# Mutational analysis of a minibinder against a DUF86 domain-containing protein

The target is a DUF86 domain-containing protein from Myxococcota. Its site is largely helical, with a hydrophobic patch bordered by charged side chains. All structures and binding outcomes described here come from computation, not measurement.

Target sequence: MVDSHLVEQRLASIRDRLARIDATLPPDRRAFLADRTIQEVVAFNLFLAFQEALDLAAHLIADAGWELPTTAREHFEVLERHAVLSPHVARSMAGCAGLRNLIAHTYGSVDLARLHDELPLGRDALLAFSAEIAAASGPTR

Starting binder, 75 residues: SLSPAASRILDRIEREMERILSGGGDDDDDREAVAAADELVDEALELVSNGDPDGEIVLRFALSLMRSVIAHLAR

In silico complex, binder last:
């Protein structure tokens, strides 16, 4: 179906960004802090993965005819309210809205050590979100 | 001075930066901006891996473009 094809494309985009991060991320924190290019590539791929998740959430809300909120956090709360996301995943994604904003502001001149330290939380949230959206959107037939 | 490949990539970066700084844009424009910056960063990374003497400066500008795109999306 058309909607399931769009959802699959968006989920594949998220997976591709996480794979790019995994391929780029060095084995330890010291190596990450020593390489500005690695820091920037990891940061923009994580930000864009969250943006894809947000855009997908907005698409699902609009397609269902539900009230479209204005904040990133509220998008995931709407999906929880309608049982598309579990409470845990919705809270994880809403909690990561701050990480998205940190990336947008940290990119220019701020210490990216927090990015490395909080990356696993963002990655795990995106993986769990993707799994639940795939389960909700894919036919079980 | 600049290699032909580096010059072409920089021209595209400058055009994309101008589009972002002009401030106009709907959701389709935003997706185009992301796709263009993505492509330009990938091309710059390839230039570096191929040993082009201008690759590092091109990469710096491509990453600067991506920073501007992200700042635009975050507003």
């Amino acid at each position: 179906m058309v909607d399931s094809h769009l959802v699959e494309q968006r989920l594949a985009s998220i997976r591709d960004r996480l794979a790019r991060i995994d391929a780029t991320l060095p084995p330890d924190r010291r190596a990450f802090l020593a390489d500005r290019t690695i820091q920037e590539v990891v940061a923009f791929n994580l930000f864009l993965a969250f943006q894809e998740a947000l855009d997908l959430a907005a698409h699902l809300i609009a397609d269902a005819g539900w009230e479209l909120p204005t904040t990133a956090r509220e998008h995931f709360e709407v999906l929880e309210r309608h049982a598309v996301l579990s409470p845990h995943v919705a809270r994880s994604m809403a909690g990561c809205a701050g990480l998205r904003n940190l990336i947008a502001h940290t990119y220019g001149s701020v210490d990216l050590a927090r990015l490395h330290d909080e990356l696993p939380l963002g990655r795990d949230a995106l993986l769990a979100f993707s799994a639940e959206i795939a389960a909700a959107s894919g036919p079980t037939r | 001075s600049l290699s032909p490949a580096a010059s072409r990539i920089l021209d595209r970066i400058e055009r994309e930066m101008e589009r972002i700084l002009s401030g106009g844009g709907d959701d389709d424009d935003d997706r185009e901006a992301v796709a263009a910056a993505d492509e330009l960063v990938d091309e710059a990374l390839e230039l570096v891996s191929n040993g082009d003497p201008d690759g590092e400066i091109v990469l710096r500008f491509a990453l600067s473009l991506m920073r501007s795109v992200i700042a635009h999306l975050a507003r």

The binder's second and third helices face the target's patch, which includes Val41, Phe44, Phe47 and Leu48. Each variant is made from, and compared with, the best design so far, called the reference. Mutations always refer to the binder.

## 1. Arg67Val/Ile70Phe

Arg67Val/Ile70Phe is predicted to weaken binding greatly. In the reference, Arg67 forms a salt bridge with target Glu40, and Ile70 packs against target Phe44, Phe47, Ala104 and Tyr107. The variant cannot be placed reliably, and either the lost charge or the added bulk could be responsible.

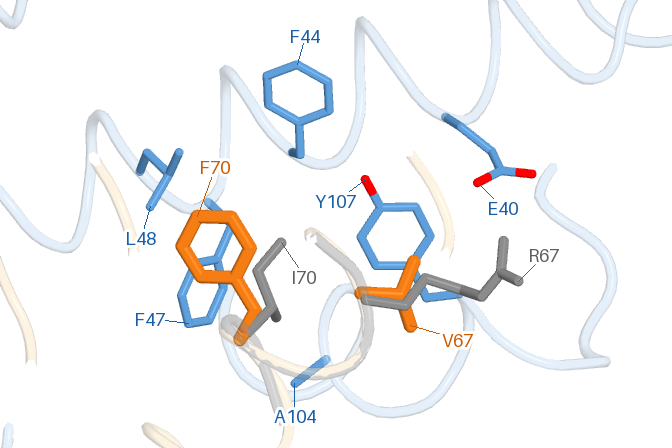
Arg67Val/Ile70Phe laid onto the reference pose near target Glu40, Phe44, Phe47 and Tyr107, with old side chains gray, new ones orange and target residues blue. In every panel, a dashed line is a polar contact in that particular model; only those that persist from model to model count as bonds in the text.

## 2. Asp38Glu/Ala74Phe

By the model, Asp38Glu/Ala74Phe is far less likely to bind. Asp38 ordinarily pairs with target Arg17, while Ala74 grazes target Phe47, Arg100 and Ala104. Glutamate keeps the charge, so crowding at position 74 is plausible, but no dependable pose emerges to confirm it.

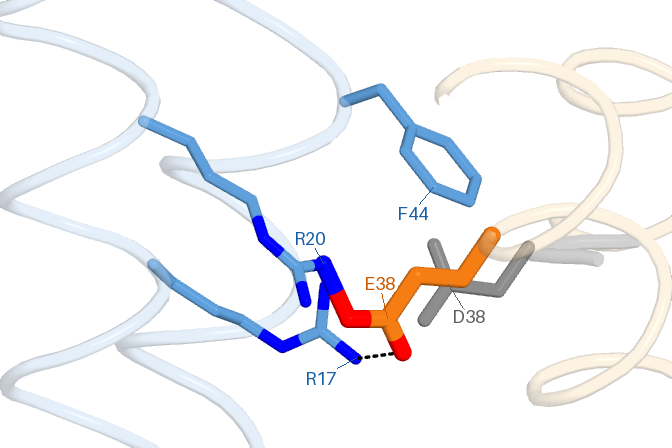
Asp38Glu with target Arg17, Arg20 and Phe44.

## 3. Met66Gln

Met66Gln is expected to reduce affinity sharply, and the binder's placement becomes uncertain. Met66 lies against target Phe44 and Leu48. Glutamine is similar in length, suggesting that its polar amide is the liability on this hydrophobic surface.

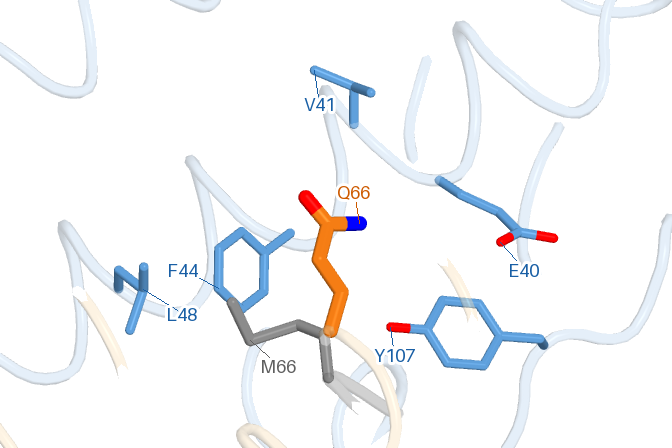
Met66Gln with target Phe44 and Leu48.

## 4. Arg31Glu/Leu63Ile

Arg31Glu/Leu63Ile is far inferior by the score and has no well-defined pose. The reference's Arg31 lies near the like-charged target Arg10 but pairs with target Asp55; Leu63 contacts target Glu40 and Phe44. Charge reversal and altered branching cannot be separated here.

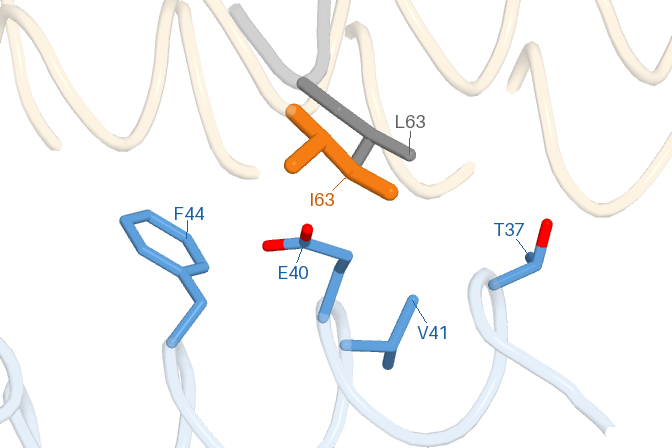
Leu63Ile with target Thr37, Glu40, Val41 and Phe44.

## 5. Ile70Gln

Ile70Gln is predicted to bind much worse, without a trustworthy pose. Ile70 sits among the target's aromatic rings and Ala104, where a buried amide would probably lose its hydrogen bonds to water with little compensation.

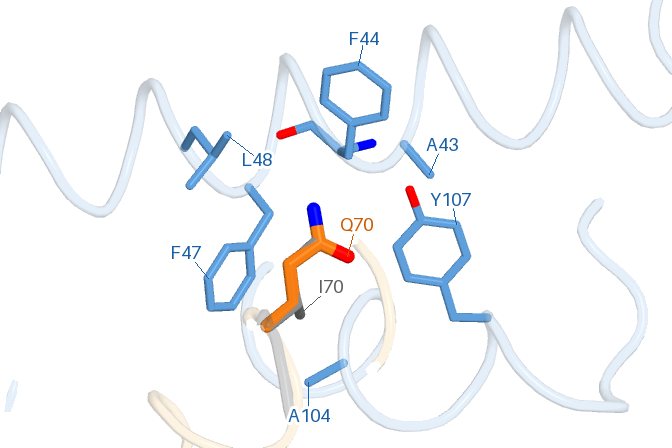
Ile70Gln laid onto the reference pose near target Phe44, Phe47, Ala104 and Tyr107.

## 6. Leu63Phe/Met66Phe

Leu63Phe/Met66Phe is predicted to weaken binding substantially. Both original side chains rest on target Phe44, a helical turn apart. Two rigid rings may not fit there together, although the pose is too uncertain to show a clash.

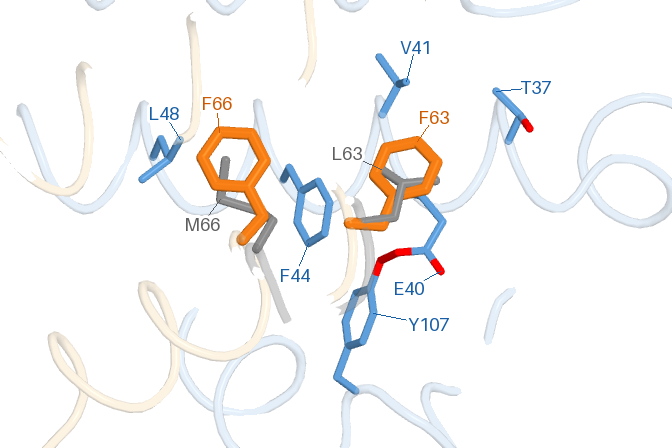
Leu63Phe/Met66Phe with target Glu40, Val41, Phe44 and Leu48.

## 7. Asp38Ser

Asp38Ser leaves predicted binding essentially unchanged. The salt bridge to target Arg17 becomes a hydrogen bond from the serine, so a small polar partner appears sufficient. The starting design remains the reference.

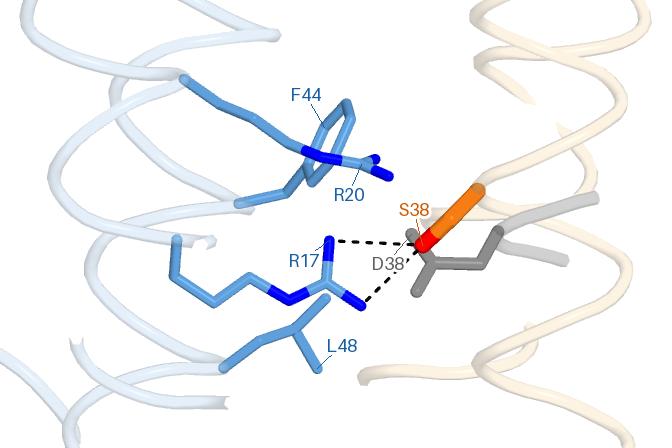
Asp38Ser with target Arg17 and Arg20.

## 8. Arg31Asn/Leu59Met

With Arg31Asn/Leu59Met, the model finds binding far less likely. Asparagine cannot reproduce the salt bridge to target Asp55, and methionine replaces a leucine that rests on target Thr37. Lacking a reliable structure, neither mutation can be singled out.

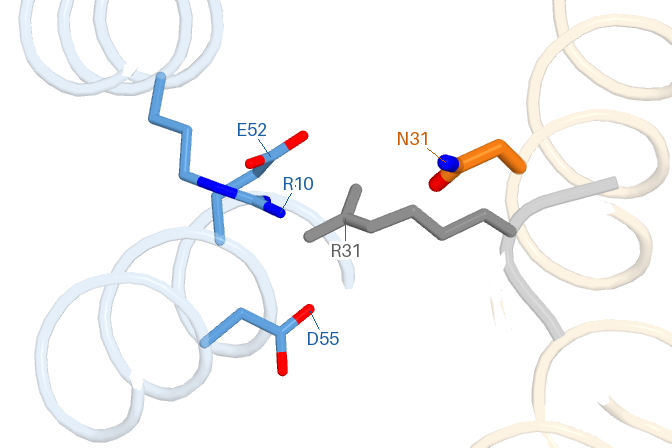
Arg31Asn with target Arg10, Glu52 and Asp55.

## 9. Arg31Tyr/Val41Phe

Arg31Tyr/Val41Phe is expected to reduce affinity. Tyr31 gives up the bridge to target Asp55 and finds no stable partner, while binder residue 41 shifts from target Phe44 to target Val41. Binder Leu63 gains target Thr37 and binder Val69 reaches Phe44, but Leu63 leaves Phe44 and binder Met66 leaves target Leu48. This exchange may loosen the central packing.

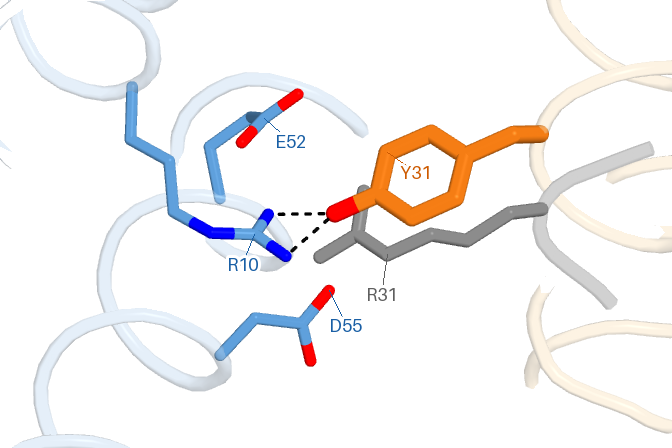
Arg31Tyr with target Arg10, Glu52 and Asp55.

## 10. Leu63Phe

Leu63Phe alone is predicted to strengthen binding greatly, and it becomes the reference. The ring retains leucine's contacts with target Glu40 and Phe44 and extends to target Thr37 and Val41, probably covering the patch more fully. Binder Arg31 also packs against target Arg10. The contrast with variant 6 implicates Met66Phe there, at least alongside Phe63.

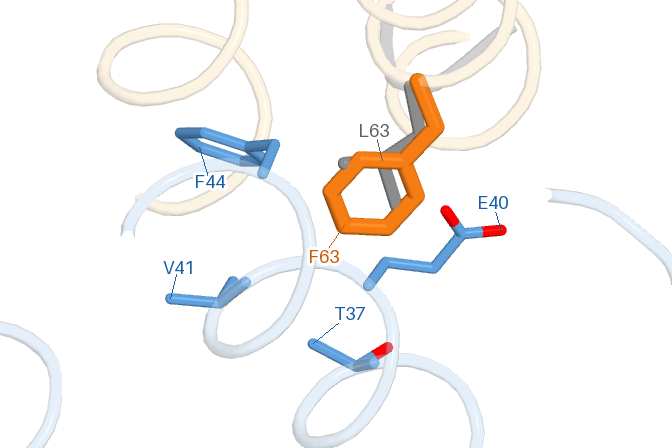
Leu63Phe with target Thr37, Glu40, Val41 and Phe44.

## 11. Asp38Phe

Asp38Phe is predicted to bind far worse. The salt bridge to target Arg17 disappears, the ring makes no lasting target contact, and the binder adopts a different pose. Since serine was tolerated earlier, bulk or lost polarity is a likelier cause than lost charge.

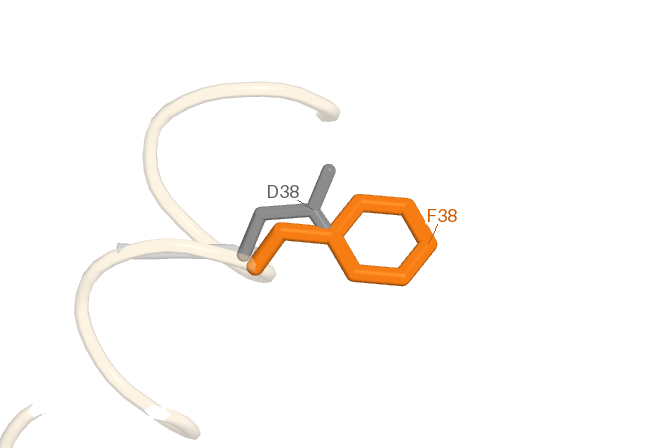
Asp38Phe with the old binder laid onto the new pose, and no target residue close enough to draw.

## 12. Asp27Glu/Val41Leu

Asp27Glu/Val41Leu is expected to enhance affinity, and both mutations join Phe63 in the reference. Asp27 had no steady partner, whereas the longer Glu27 forms a salt bridge with target Arg10. Binder residue 41 moves from target Phe44 to target Val41. Binder Ala37, Phe63 and Met66 gain target Phe44, Arg36 and Glu40, respectively, while binder Arg31 loses its packing on Arg10 and its bridges to target Glu52 and Asp55. Either mutation, or both, may supply the gain.

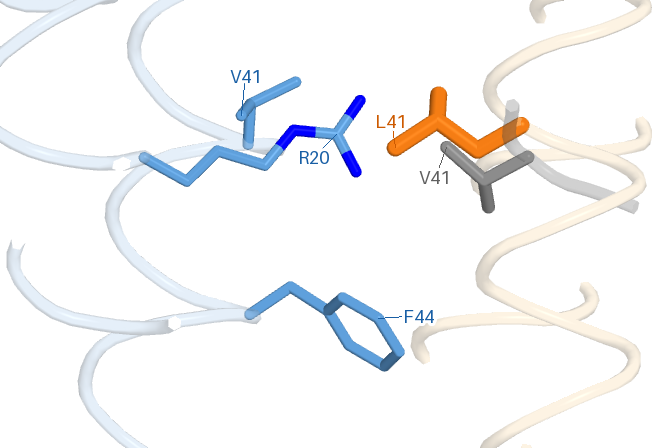
Val41Leu with target Arg20, Val41 and Phe44.

## 13. Leu41Ile/Arg67Gln

Leu41Ile/Arg67Gln is inferior by the score. Gln67 still touches target Tyr107 and avoids the like charge of target Arg36, but forfeits the bridge to target Glu40. Ile41 switches from target Val41 to Phe44, and the packing gained by binder Ala37, Phe63 and Met66 in variant 12 is replaced by earlier contacts. Both changes could contribute.

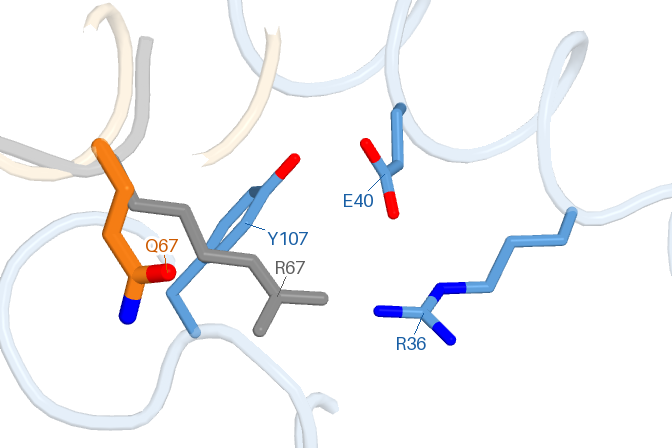
Arg67Gln with target Arg36, Glu40 and Tyr107.

## 14. Leu73Trp

Leu73Trp is predicted to weaken binding markedly. Leucine rests on target Phe47; tryptophan instead lies against target Leu48 and Gln51 and hydrogen-bonds to target Asp55. Binder Arg31 regains its salt bridges, but binder Glu27 approaches the like-charged Asp55. The new contacts apparently do not offset that repulsion and the departure from Phe47.

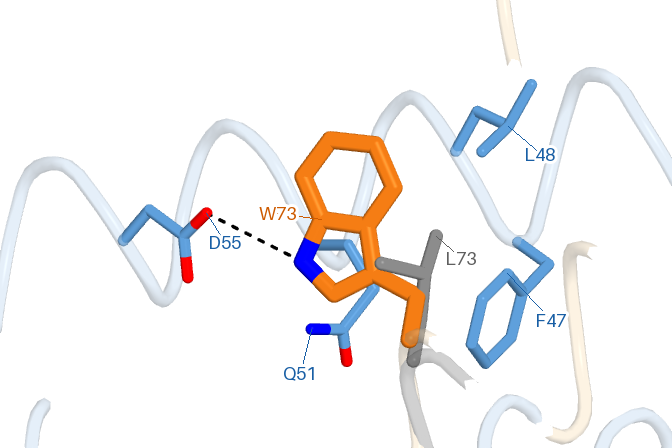
Leu73Trp with target Phe47, Leu48, Gln51 and Asp55.

## 15. Gly24Asp/Phe63Ile

Gly24Asp/Phe63Ile is much less likely to bind, by the model. Loop residue 24 has no consistent target contact in either form. Ile63 keeps target Glu40 and touches Phe44, but loses the ring's reach to target Arg36 and Thr37, and neighbouring packing rearranges. Removing the ring is the likelier cause given variant 10, though a loop effect remains possible.

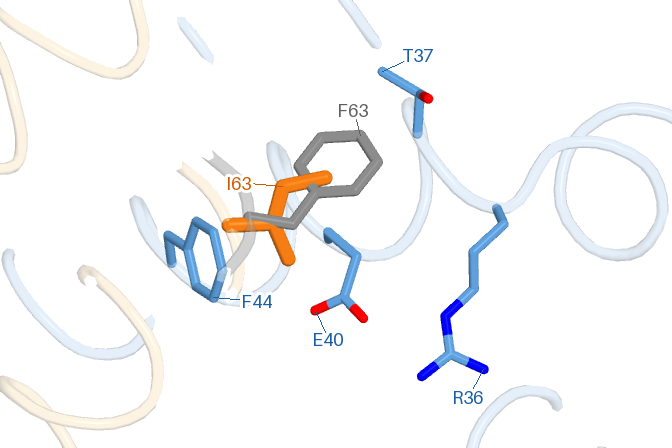
Phe63Ile with target Arg36, Thr37, Glu40 and Phe44.

## 16. Ala37Tyr

Ala37Tyr is expected to reduce affinity considerably. Alanine packs against target Phe44, yet the larger tyrosine only brushes it, and binder Met66 loses target Glu40. The position seems to suit a small side chain that lets the helices approach closely.

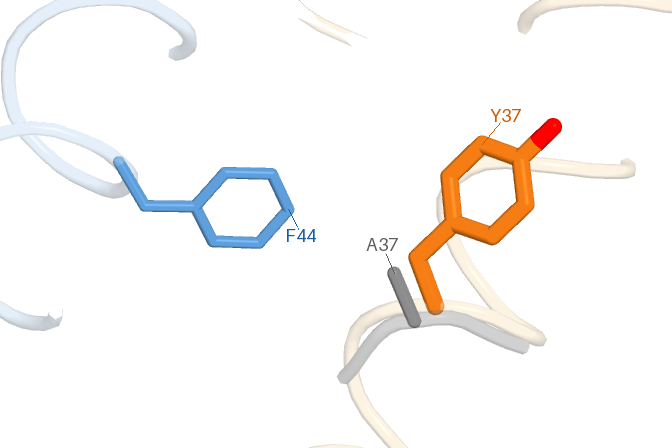
Ala37Tyr with target Phe44.

## 17. Leu41Asn

Leu41Asn is predicted to bind much worse. Asparagine makes only marginal contact with target Val41, on which leucine packs, and binder Ala37 and Met66 lose target Phe44 and Glu40, respectively. The hydrophobic leucine probably helps seat its neighbours as well.

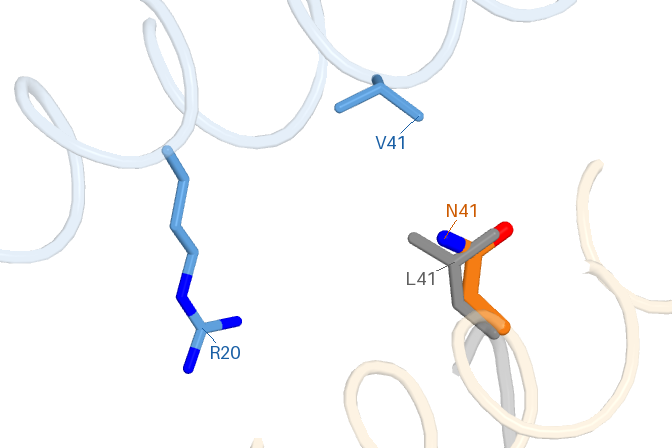
Leu41Asn with target Arg20 and Val41.

## 18. Ala74Leu

Ala74Leu is far inferior by the score. Leucine packs against target Phe47 and Ala104, which alanine only grazes, so the contacts do not explain the result. Limited room is one possibility, consistent with the Phe74 in variant 2.

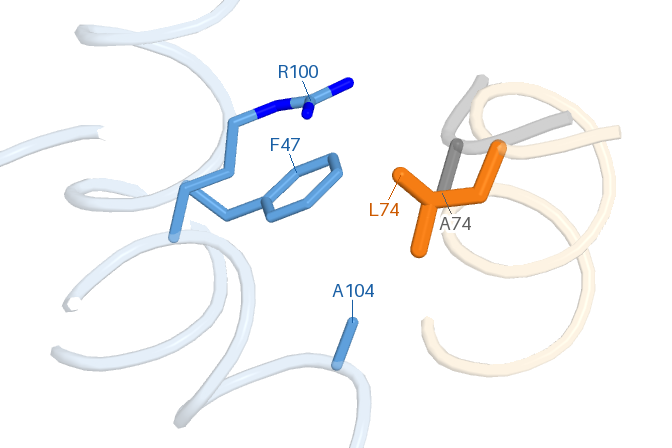
Ala74Leu with target Phe47, Arg100 and Ala104.

## 19. Ala37Gln/Leu41Met

Ala37Gln/Leu41Met is predicted to weaken binding severely. Gln37 still packs against target Phe44, but Met41 loses leucine's hold on target Val41. That loss, the larger polar residue at position 37, or both may be responsible.

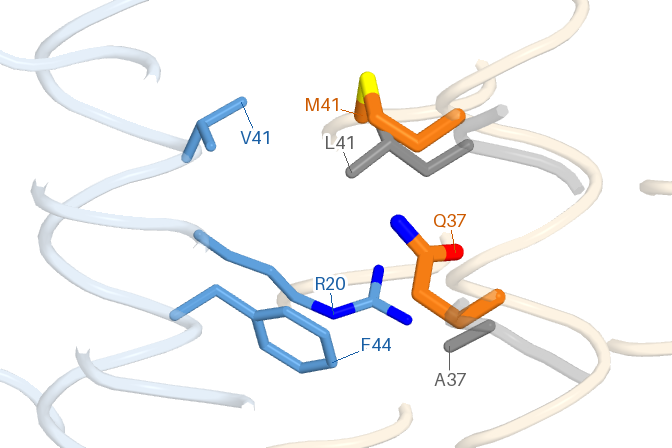
Ala37Gln/Leu41Met with target Arg20, Val41 and Phe44.

## Final design and interface preferences

The best design is variant 12, carrying Asp27Glu/Val41Leu/Leu63Phe. It is predicted to bind far better than the starting design, and its interface is modelled with confidence.

Final sequence: SLSPAASRILDRIEREMERILSGGGDEDDDREAVAAADELLDEALELVSNGDPDGEIVLRFAFSLMRSVIAHLAR

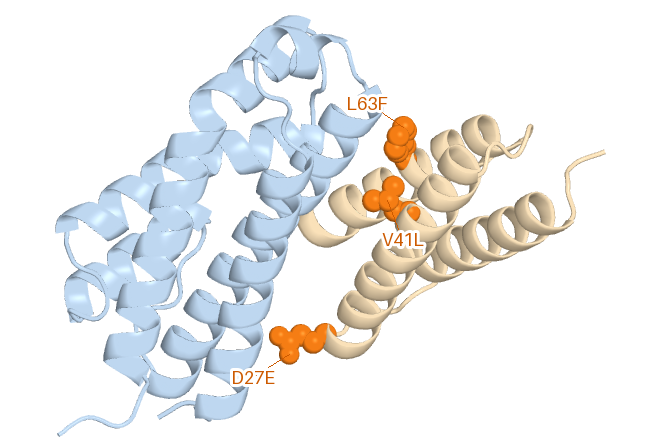
The final complex, with the target pale blue, the binder pale orange and side chains that differ from the start as orange spheres.

The predictions favor a closely fitted hydrophobic face around target Phe44. The clearest gain comes from phenylalanine at binder position 63, which finally lies against target Arg36, Thr37 and Glu40. Binder Ala37, Met66, Val69 and Ile70 surround target Phe44, while Ile70 and Leu73 cover target Phe47. Binder Leu41 meets target Val41, and binder Val34 meets target Leu48.

At the rim, the favored design pairs binder Glu27, Asp38 and Asp42 with target Arg10, Arg17 and Arg20, and binder Arg67 with target Glu40. Serine can serve at position 38, and the individual value of the other pairs is untested.

The predictions disfavor polar amides at binder positions 41, 66 and 70, larger residues at 37 and 74, phenylalanine at 38, tryptophan at 73, and a second phenylalanine at 66 beside Phe63. On this target, added bulk is favored only where it appears to fit, and new contacts alone do not ensure better predicted binding.